The starting design is a 117-residue nanobody directed at a retrotransposon gag domain-containing protein from Buddleja alternifolia, possibly a single domain of it. Nothing here is measured: all structures and outcomes are computed predictions.

Target: MQNFEFHFASKRKYAKSITHLFGIRQKDDENLRSFVDHFNDEALDVQGLTNEIKINLMINVLKMGPFANALIRGRPFDMEKLMVVAQKYIYVEEINELKREGRRVQKQLKDKAPETNQS

Starting design: QVQLQESGGGLVEAGGSLRLSCLGSGLPFGLYSMGWFRQAPGKEREFVASISTDGSITNYADSVKGRFTISRDNAKNTVYLQMSSLKPEDTAVYYCAGRSFNRETVWGQGTQVTVSS

Folding the sequences together gives this model.
């Protein structure tokens, strides 16, 4: 019964398996915002995906780091709370990149390379 | 093409206030984490304040906590830095910066803030 409905719904839209989500591992050079957005977009097409399963899958495919550690220590009960935590770590990562980029710009100015008047 | 333009800098006496603005163009502002940085002559550019994409999370350098307030208006593509109780040590060029999912970092050209004693 469930197989019939799922199969016929797939004729109009490609349905993805839960196994597909395990293939969306966070790459070493992939920032957290890109990963979270990509994972959530792919998860929209997976039928029967409960919030608990989705949270567990995300924890398994994250690279090790502060966000993954936070989820392990204090696993969110639902996706809304998970996304609140995710936005905090995404924000911190982005600000840290601004800090690093600011140091690179300072070094380039000391080397007398003009950089900022490009359009 | 993404551009940021700071304004609101100037000369102010110690204890005074200024409000800096950073206007963005060519970008969907709500996708950017934003920050203010400053650089005094002969010093490294330092973090001042930051704000999340929807404005719900802010952070401040210890040196400005309680005196500066960052805010944003995404409908106007603008981020603000309200500075009060200014000190001569706050004298610097203030830069606005943003970063989003595509790893693009955007910096403004800076606005000079000078605090006289």
């Amino acid at each position: 019964m469930q197989n019939f409905e799922f199969h016929f719904a797939s004729k109009r839209k490609y349905a993805k398996s839960i196994t597909h989500l395990f293939g969306i591992r966070q790459k070493d050079d992939e920032n957290l915002r890109s990963f979270v957005d990509h994972f959530n977009d792919e998860a929209l097409d997976v039928q029967g995906l409960t919030n608990e399963i989705k949270i567990n899958l995300m924890i398994n495919v994250l690279k090790m780091g502060p966000f993954a550690n936070a989820l392990i220590r204090g696993r969110p009960f639902d996706m809304e709370k998970l996304m609140v935590v995710a936005q905090k770590y995404i924000y911190v990562e982005e600000i840290n990149e601004l800090k690093r980029e600011g140091r690179r710009v300072q070094k380039q100015l000391k080397d007398k390379a003009p950089e900022t008047n490009q359009s | 093409q993404v551009q940021l333009q700071e304004s609101g800098g100037g000369l102010v006496e110690a204890g005074g206030s200024l409000r800096l603005s950073c206007l963005g163009s060519g970008l969907p502002f709500g996708l950017y984490s934003m920050g203010w940085f400053r650089q005094a002559p002969g010093k490294e550019r330092e973090f001042v304040a930051s704000i999340s994409t929807d404005g719900s999370i802010t952070n401040y350098a210890d040196s400005v906590k309680g005196r500066f307030t960052i805010s944003r208006d995404n409908a106007k593509n603008t981020v603000y830095l309200q500075m009060s109780s200014l000190k001569p040590e706050d004298t610097a060029v203030y830069y606005c910066a943003g970063r989003s999912f595509n790893r693009e970092t955007v910096w403004g050209q800076g606005t000079q803030v000078t605090v006289s004693s």

Numbering runs sequentially along each chain, without an antibody scheme. The binder lies along a helical stretch of the target. Its CDR2 gathers around target Y91, its CDR1 meets E94, and its CDR3 reaches from L98 and E101 across to N31 and R33. Binder framework residues F37, F47 and W107 cover the target from I95 to G102.

Each mutant is built on, and compared with, the working design, meaning the best so far. Substitutions always refer to the binder.

## Mutant 1

Problem: Binder T105 in CDR3 rests against target L98 and E101. Is T105K a weaker or stronger predicted partner?

Solution: Much weaker, it appears, with no reliable placement on the target. Lysine could in principle pair with E101, but its long chain may not fit where threonine sits.

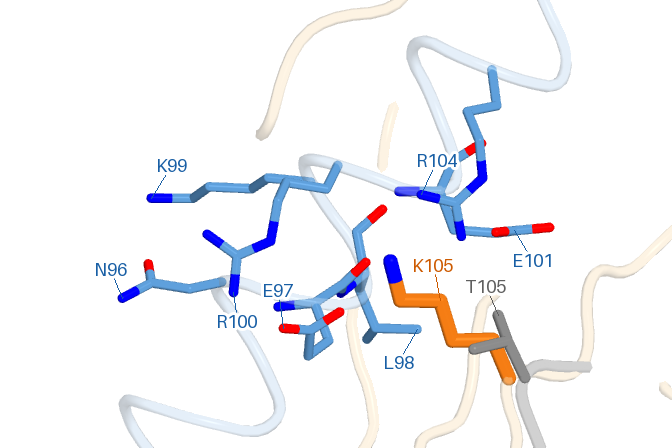
T105K overlaid on the earlier pose near target L98 and E101, with the old side chain gray, the new one orange and target residues blue. In every panel, a dashed line is a polar contact in that particular model; the discussion ignores those that don't recur across predictions.

## Mutant 2

Problem: Binder S52 in CDR2 lies against target Y91. In the model, does S52D tighten or loosen the complex?

Solution: It loosens the modelled complex greatly, leaving no dependable pose. A carboxylate is probably costly to shield from water beside an aromatic ring.

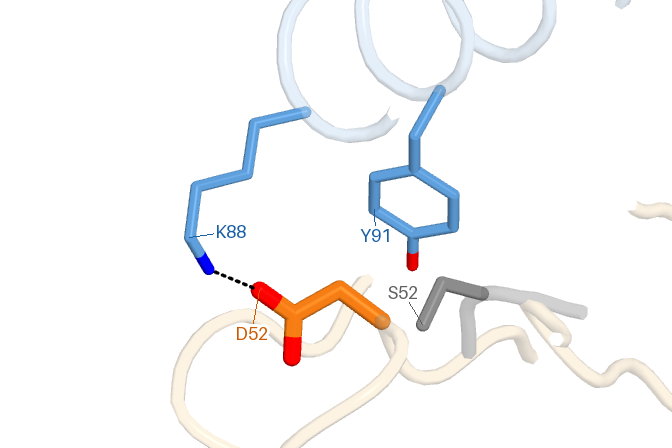
S52D with target K88 and Y91.

## Mutant 3

Problem: In the binder's CDR1, S33 hydrogen-bonds to target E94, and G35 grazes L98. How does S33Y+G35N compare with the working design in predicted affinity?

Solution: It falls short, and its placement is uncertain. Both substitutions add bulk, so crowding is plausible, but neither can be blamed individually.

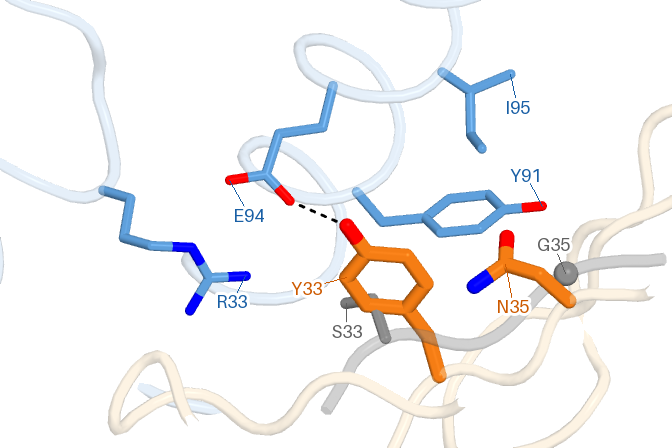
S33Y+G35N with target Y91, E94 and I95.

## Mutant 4

Problem: Binder G35 skims target L98, S50 hydrogen-bonds to Y91 and touches I95, and S52 adjoins Y91. Is G35D+S50Y+S52L a weaker or stronger predicted partner?

Solution: Far weaker, it appears, with no trustworthy pose. All three small residues grow, perhaps leaving too little room for the target helix.

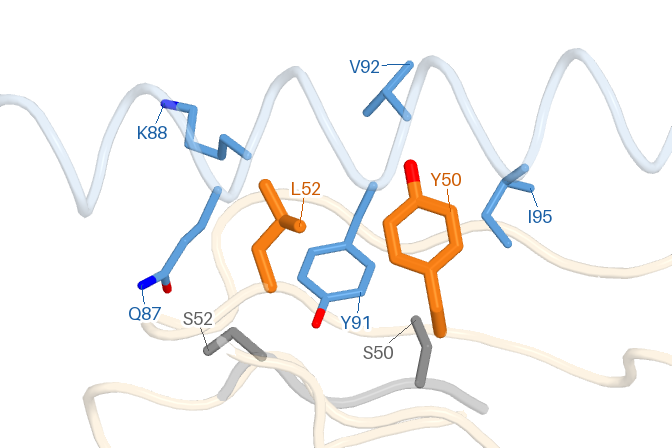
S50Y and S52L with target K88, Y91 and I95.

## Mutant 5

Problem: Binder S33 bonds to target E94, while T105 contacts L98 and E101. Does S33G+T105L tighten or loosen the modelled complex?

Solution: It loosens it sharply, and the model finds no settled arrangement. Glycine gives up the hydroxyl facing E94, and leucine is larger and less polar than threonine. Either could be responsible.

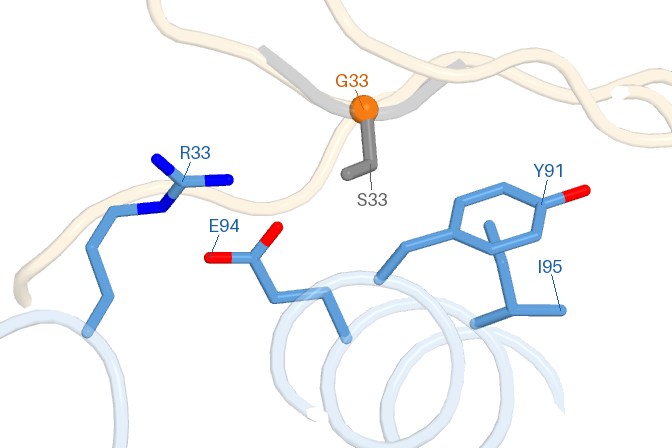
S33G overlaid on the earlier pose near target Y91 and E94.

## Mutant 6

Problem: Binder R103 in CDR3 hydrogen-bonds to the backbone of target D29. How does R103F compare in predicted affinity?

Solution: It falls far short and cannot be placed reliably. Phenylalanine cannot donate that bond, and losing a positive charge may also matter near this acidic surface.

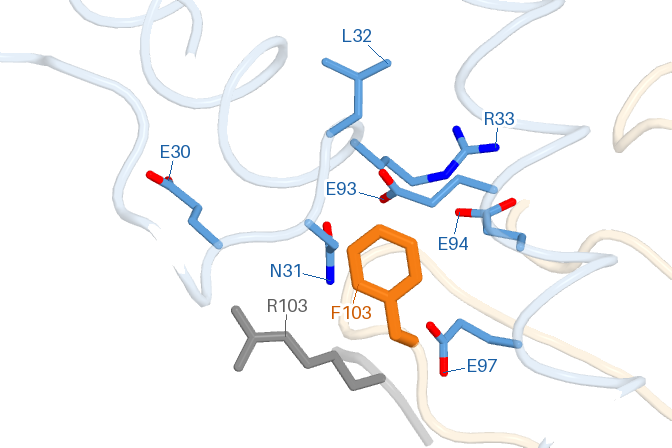
R103F overlaid on the earlier pose near target E30, N31 and E97.

## Mutant 7

Problem: Binder I51 in CDR2 brushes target Y91. F101 in CDR3 leans on target R33 and bonds through its backbone to N31 and S34. Is I51M+F101I a weaker or stronger predicted partner?

Solution: Much weaker, it appears, without a credible pose. The flat ring may suit target R33 better than branched isoleucine does, although I51M could also contribute.

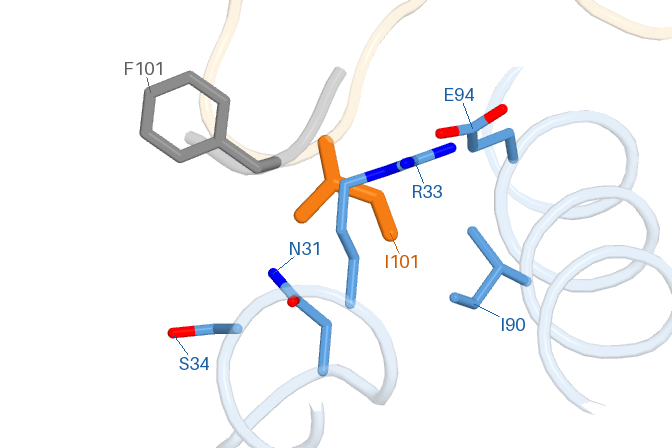
F101I with target N31, R33 and S34.

## Mutant 8

Problem: In the binder's CDR3, R99 lies across target E94, E97 and L98, and S100 just reaches E94. Does R99I+S100R tighten or loosen the modelled complex?

Solution: It tightens it, and this becomes the working design. Binder I99 touches the same three residues, while R100 has no consistent partner. Hydrogen bonds from binder N59 to target Y91 and from the F101 backbone to S34 are lost. Isoleucine may suit nonpolar L98 while R100 preserves the loop's charge, but the two effects are not separated.

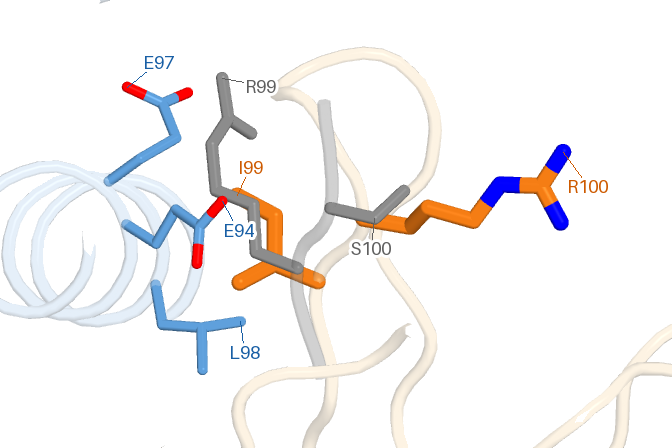
R99I+S100R with target E94, E97 and L98.

## Mutant 9

Problem: Binder N102 in CDR3 sits against target N31. How does N102Y compare in predicted affinity?

Solution: It falls short. Tyrosine only grazes target N31 and S34, and the backbone bond from binder F101 to N31 disappears. The larger side chain may shift the loop.

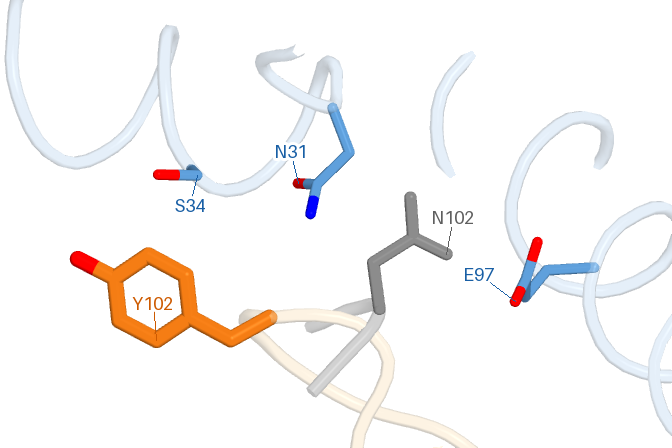
N102Y with target N31, S34 and E97.

## Mutant 10

Problem: In CDR2, binder I57 contacts target K88 and Y91, and N59 has a backbone hydrogen bond with Y91. E104 in CDR3 has no regular partner. Is I57L+N59D+E104K a weaker or stronger predicted partner?

Solution: Stronger, it appears, and all three substitutions are carried forward. Binder L57 and D59 keep the same contacts, and K104 still has none that last, so contacts do not explain the gain. Charges better matched to target K88 and the helix's glutamates are one possibility.

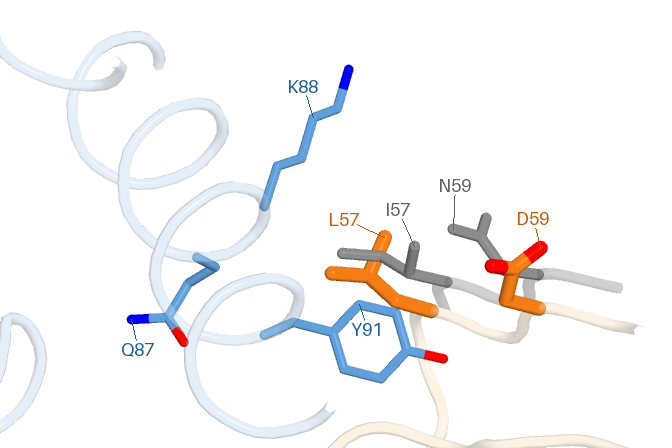
I57L and N59D with target Q87, K88 and Y91.

## Mutant 11

Problem: Binder S50 bonds to target Y91 and touches I95, while N102 now only skims N31. Does S50M+N102W tighten or loosen the modelled complex?

Solution: It loosens it greatly, leaving the pose unresolved. Methionine lacks serine's hydroxyl, and tryptophan adds bulk where tyrosine was already unfavorable. Both may contribute.

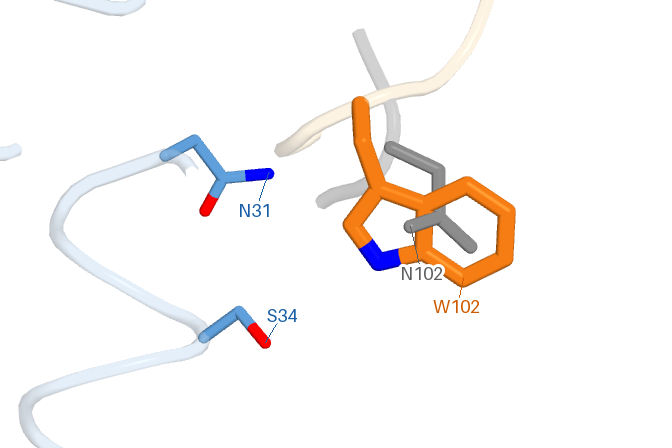
N102W overlaid on the earlier pose near target N31 and S34.

## Mutant 12

Problem: Binder S50 holds target Y91, F101 now lightly contacts N31 and S34, and T105 meets L98 and E101. How does S50M+F101Y+T105H compare in predicted affinity?

Solution: It falls far short, with no convincing placement. Enlarging positions 50 and 105 has accompanied earlier losses, so this says little about F101Y itself.

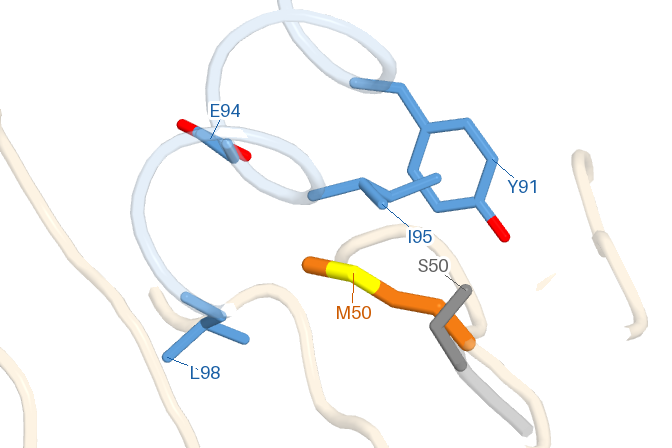
S50M with target Y91, E94, I95 and L98.

## Mutant 13

Problem: Binder S33 touches and hydrogen-bonds to target E94. Is S33R a weaker or stronger predicted partner?

Solution: Much weaker, it appears, and no pose is dependable despite the possible salt bridge. Taken with the tyrosine and glycine mutants, this suggests that the site needs both small size and a hydroxyl.

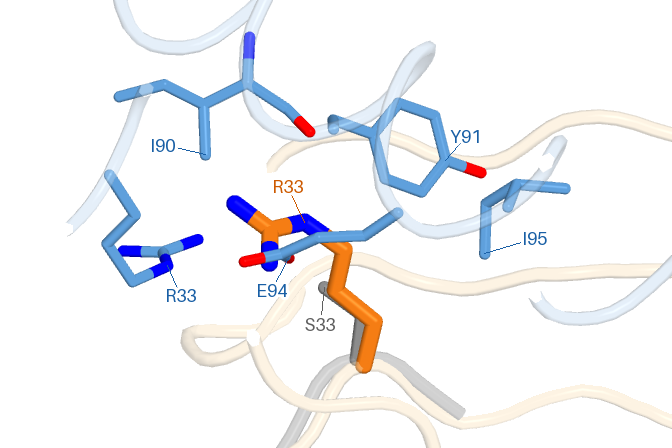
S33R overlaid on the earlier pose near target R33, Y91 and E94.

## Mutant 14

Problem: Binder T58 in CDR2 makes only glancing contact with target Y91. Does T58A tighten or loosen the modelled complex?

Solution: Neither to any clear degree, so the working design stays. Alanine keeps the light contact, and binder D59 gains a hydrogen bond to Y91. The threonine side chain probably contributes little.

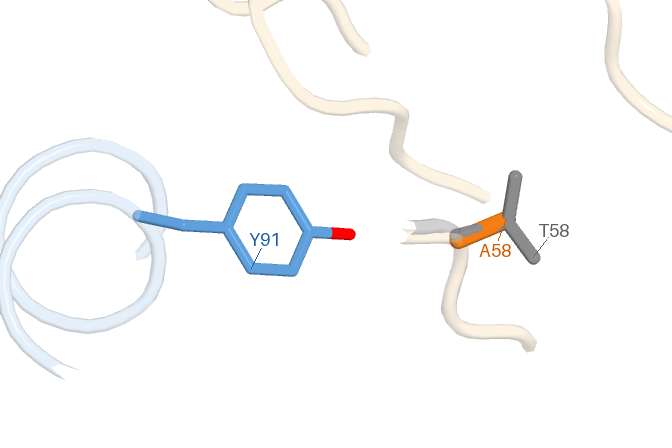
T58A with target Y91.

## Mutant 15

Problem: Binder S50 and S52 both adjoin target Y91, with S50 hydrogen-bonding to it. How does S50W+S52G compare in predicted affinity?

Solution: It falls far short and has no reliable pose. Both hydroxyls are gone, and the space freed by glycine seems unlikely to accommodate tryptophan.

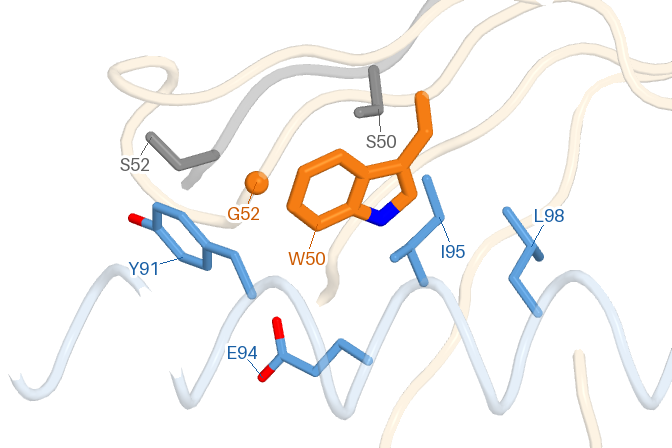
S50W+S52G with target Y91, E94, I95 and L98.

## Mutant 16

Problem: Binder L57 contacts target K88 and Y91, D59 has a backbone bond with Y91, and T105 meets L98 and E101. Is L57I+D59N+T105S a weaker or stronger predicted partner?

Solution: Apparently neither, and it is not adopted. Binder I57 keeps its contacts, N59 bonds to target Y91, and S105 bonds to E101. Binder F101 gains contact with target N31 and E93, but S33 no longer presses against E94, and R100 nears the like-charged target R33. Reverting positions 57 and 59 at no evident cost hints that E104K drove the earlier gain, though T105S could mask a loss.

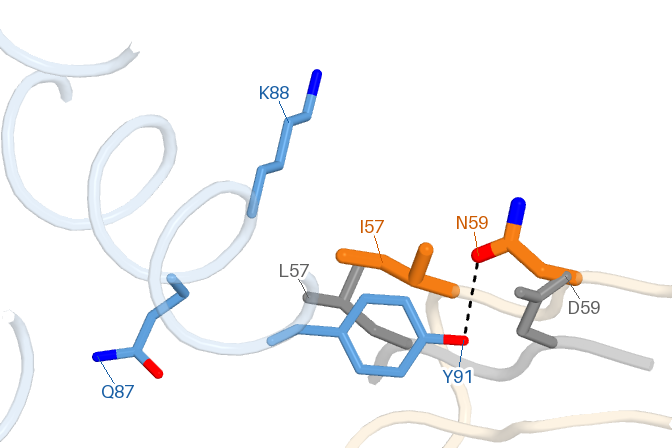
L57I and D59N with target Q87, K88 and Y91.

## Mutant 17

Problem: Binder N102 lies at the fringe of target N31. Does N102G tighten or loosen the modelled complex?

Solution: It tightens it and becomes the working design. Glycine has no lasting target contact, but binder F101 settles against target N31, and R100 lies against target R33 despite their like charges. Binder S33 and T105 lose close packing with E94 and L98, respectively. Glycine probably lets the loop reseat itself, consistent with the poorer showing of bulky residues here.

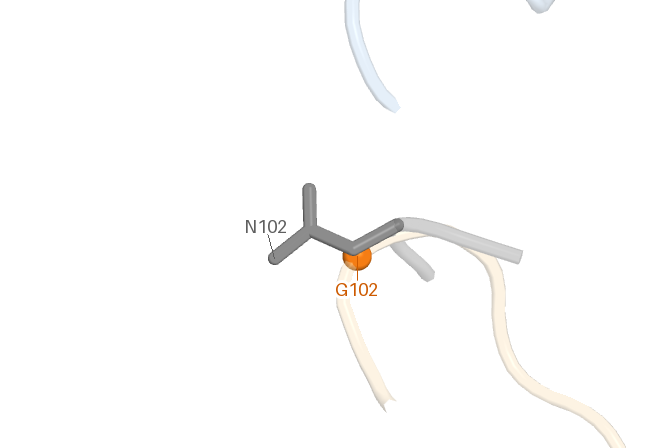
N102G with the old binder overlaid on the new pose and no target residue near enough to draw.

## Mutant 18

Problem: Binder T53 in CDR2 has no persistent target contact. How does T53S compare in predicted affinity?

Solution: It matches the working design closely and is not kept. Serine makes no regular contact either, so the lost methyl group probably matters little.

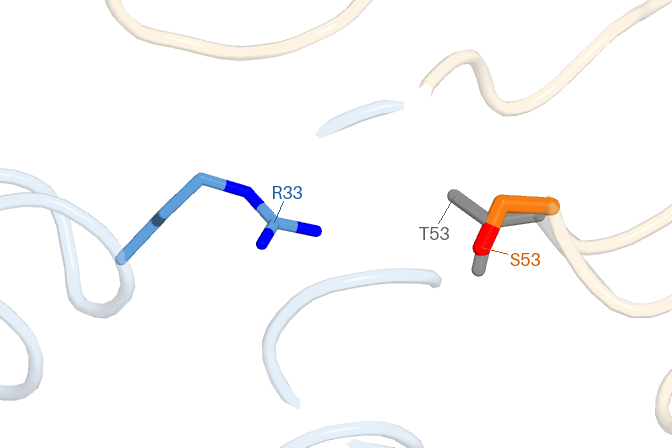
T53S with target R33.

## What the target wants

The best design is mutant 17, carrying I57L+N59D+R99I+S100R+N102G+E104K. It is predicted to bind far better than the start, with a confidently modelled interface.

Final design: QVQLQESGGGLVEAGGSLRLSCLGSGLPFGLYSMGWFRQAPGKEREFVASISTDGSLTDYADSVKGRFTISRDNAKNTVYLQMSSLKPEDTAVYYCAGIRFGRKTVWGQGTQVTVSS

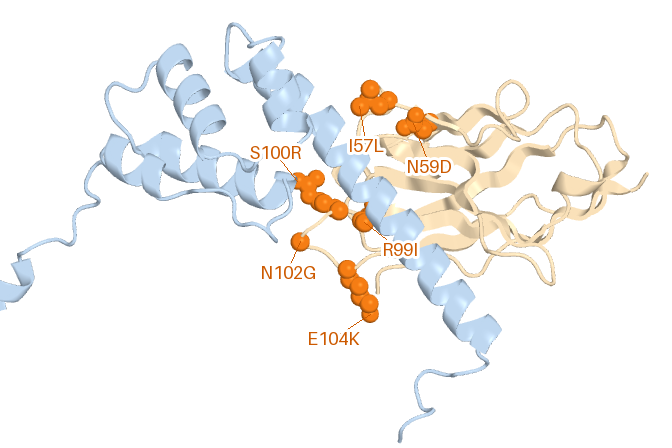
The final complex, with the target pale blue, the binder pale orange and side chains that differ from the start as orange spheres.

The predictions favor small hydroxyl-bearing residues facing the helix: binder S33 at target E94, S50 and S52 at Y91, and threonine or serine at position 105 by E101. Evidence for position 50 comes only from combined substitutions.

They also favor nonpolar cover, with leucine or isoleucine at binder position 57 over target K88 and Y91, and I99 (introduced with R100) over L98. Binder F101 spreads across target N31, R33, E93, E94 and E97. Framework F37, F47 and W107, along with A97, cover target L98, K99 and G102 between them, and Q39 bonds to Q106, though none of these was varied.

In CDR3, the predictions favor glycine at 102, arginine over phenylalanine at 103, and possibly lysine at 104. Binder positions 53 and 58 tolerate trimming. They disfavor bulk at 102 and large or charged replacements at the small helix-facing positions, even where an opposite charge lies nearby.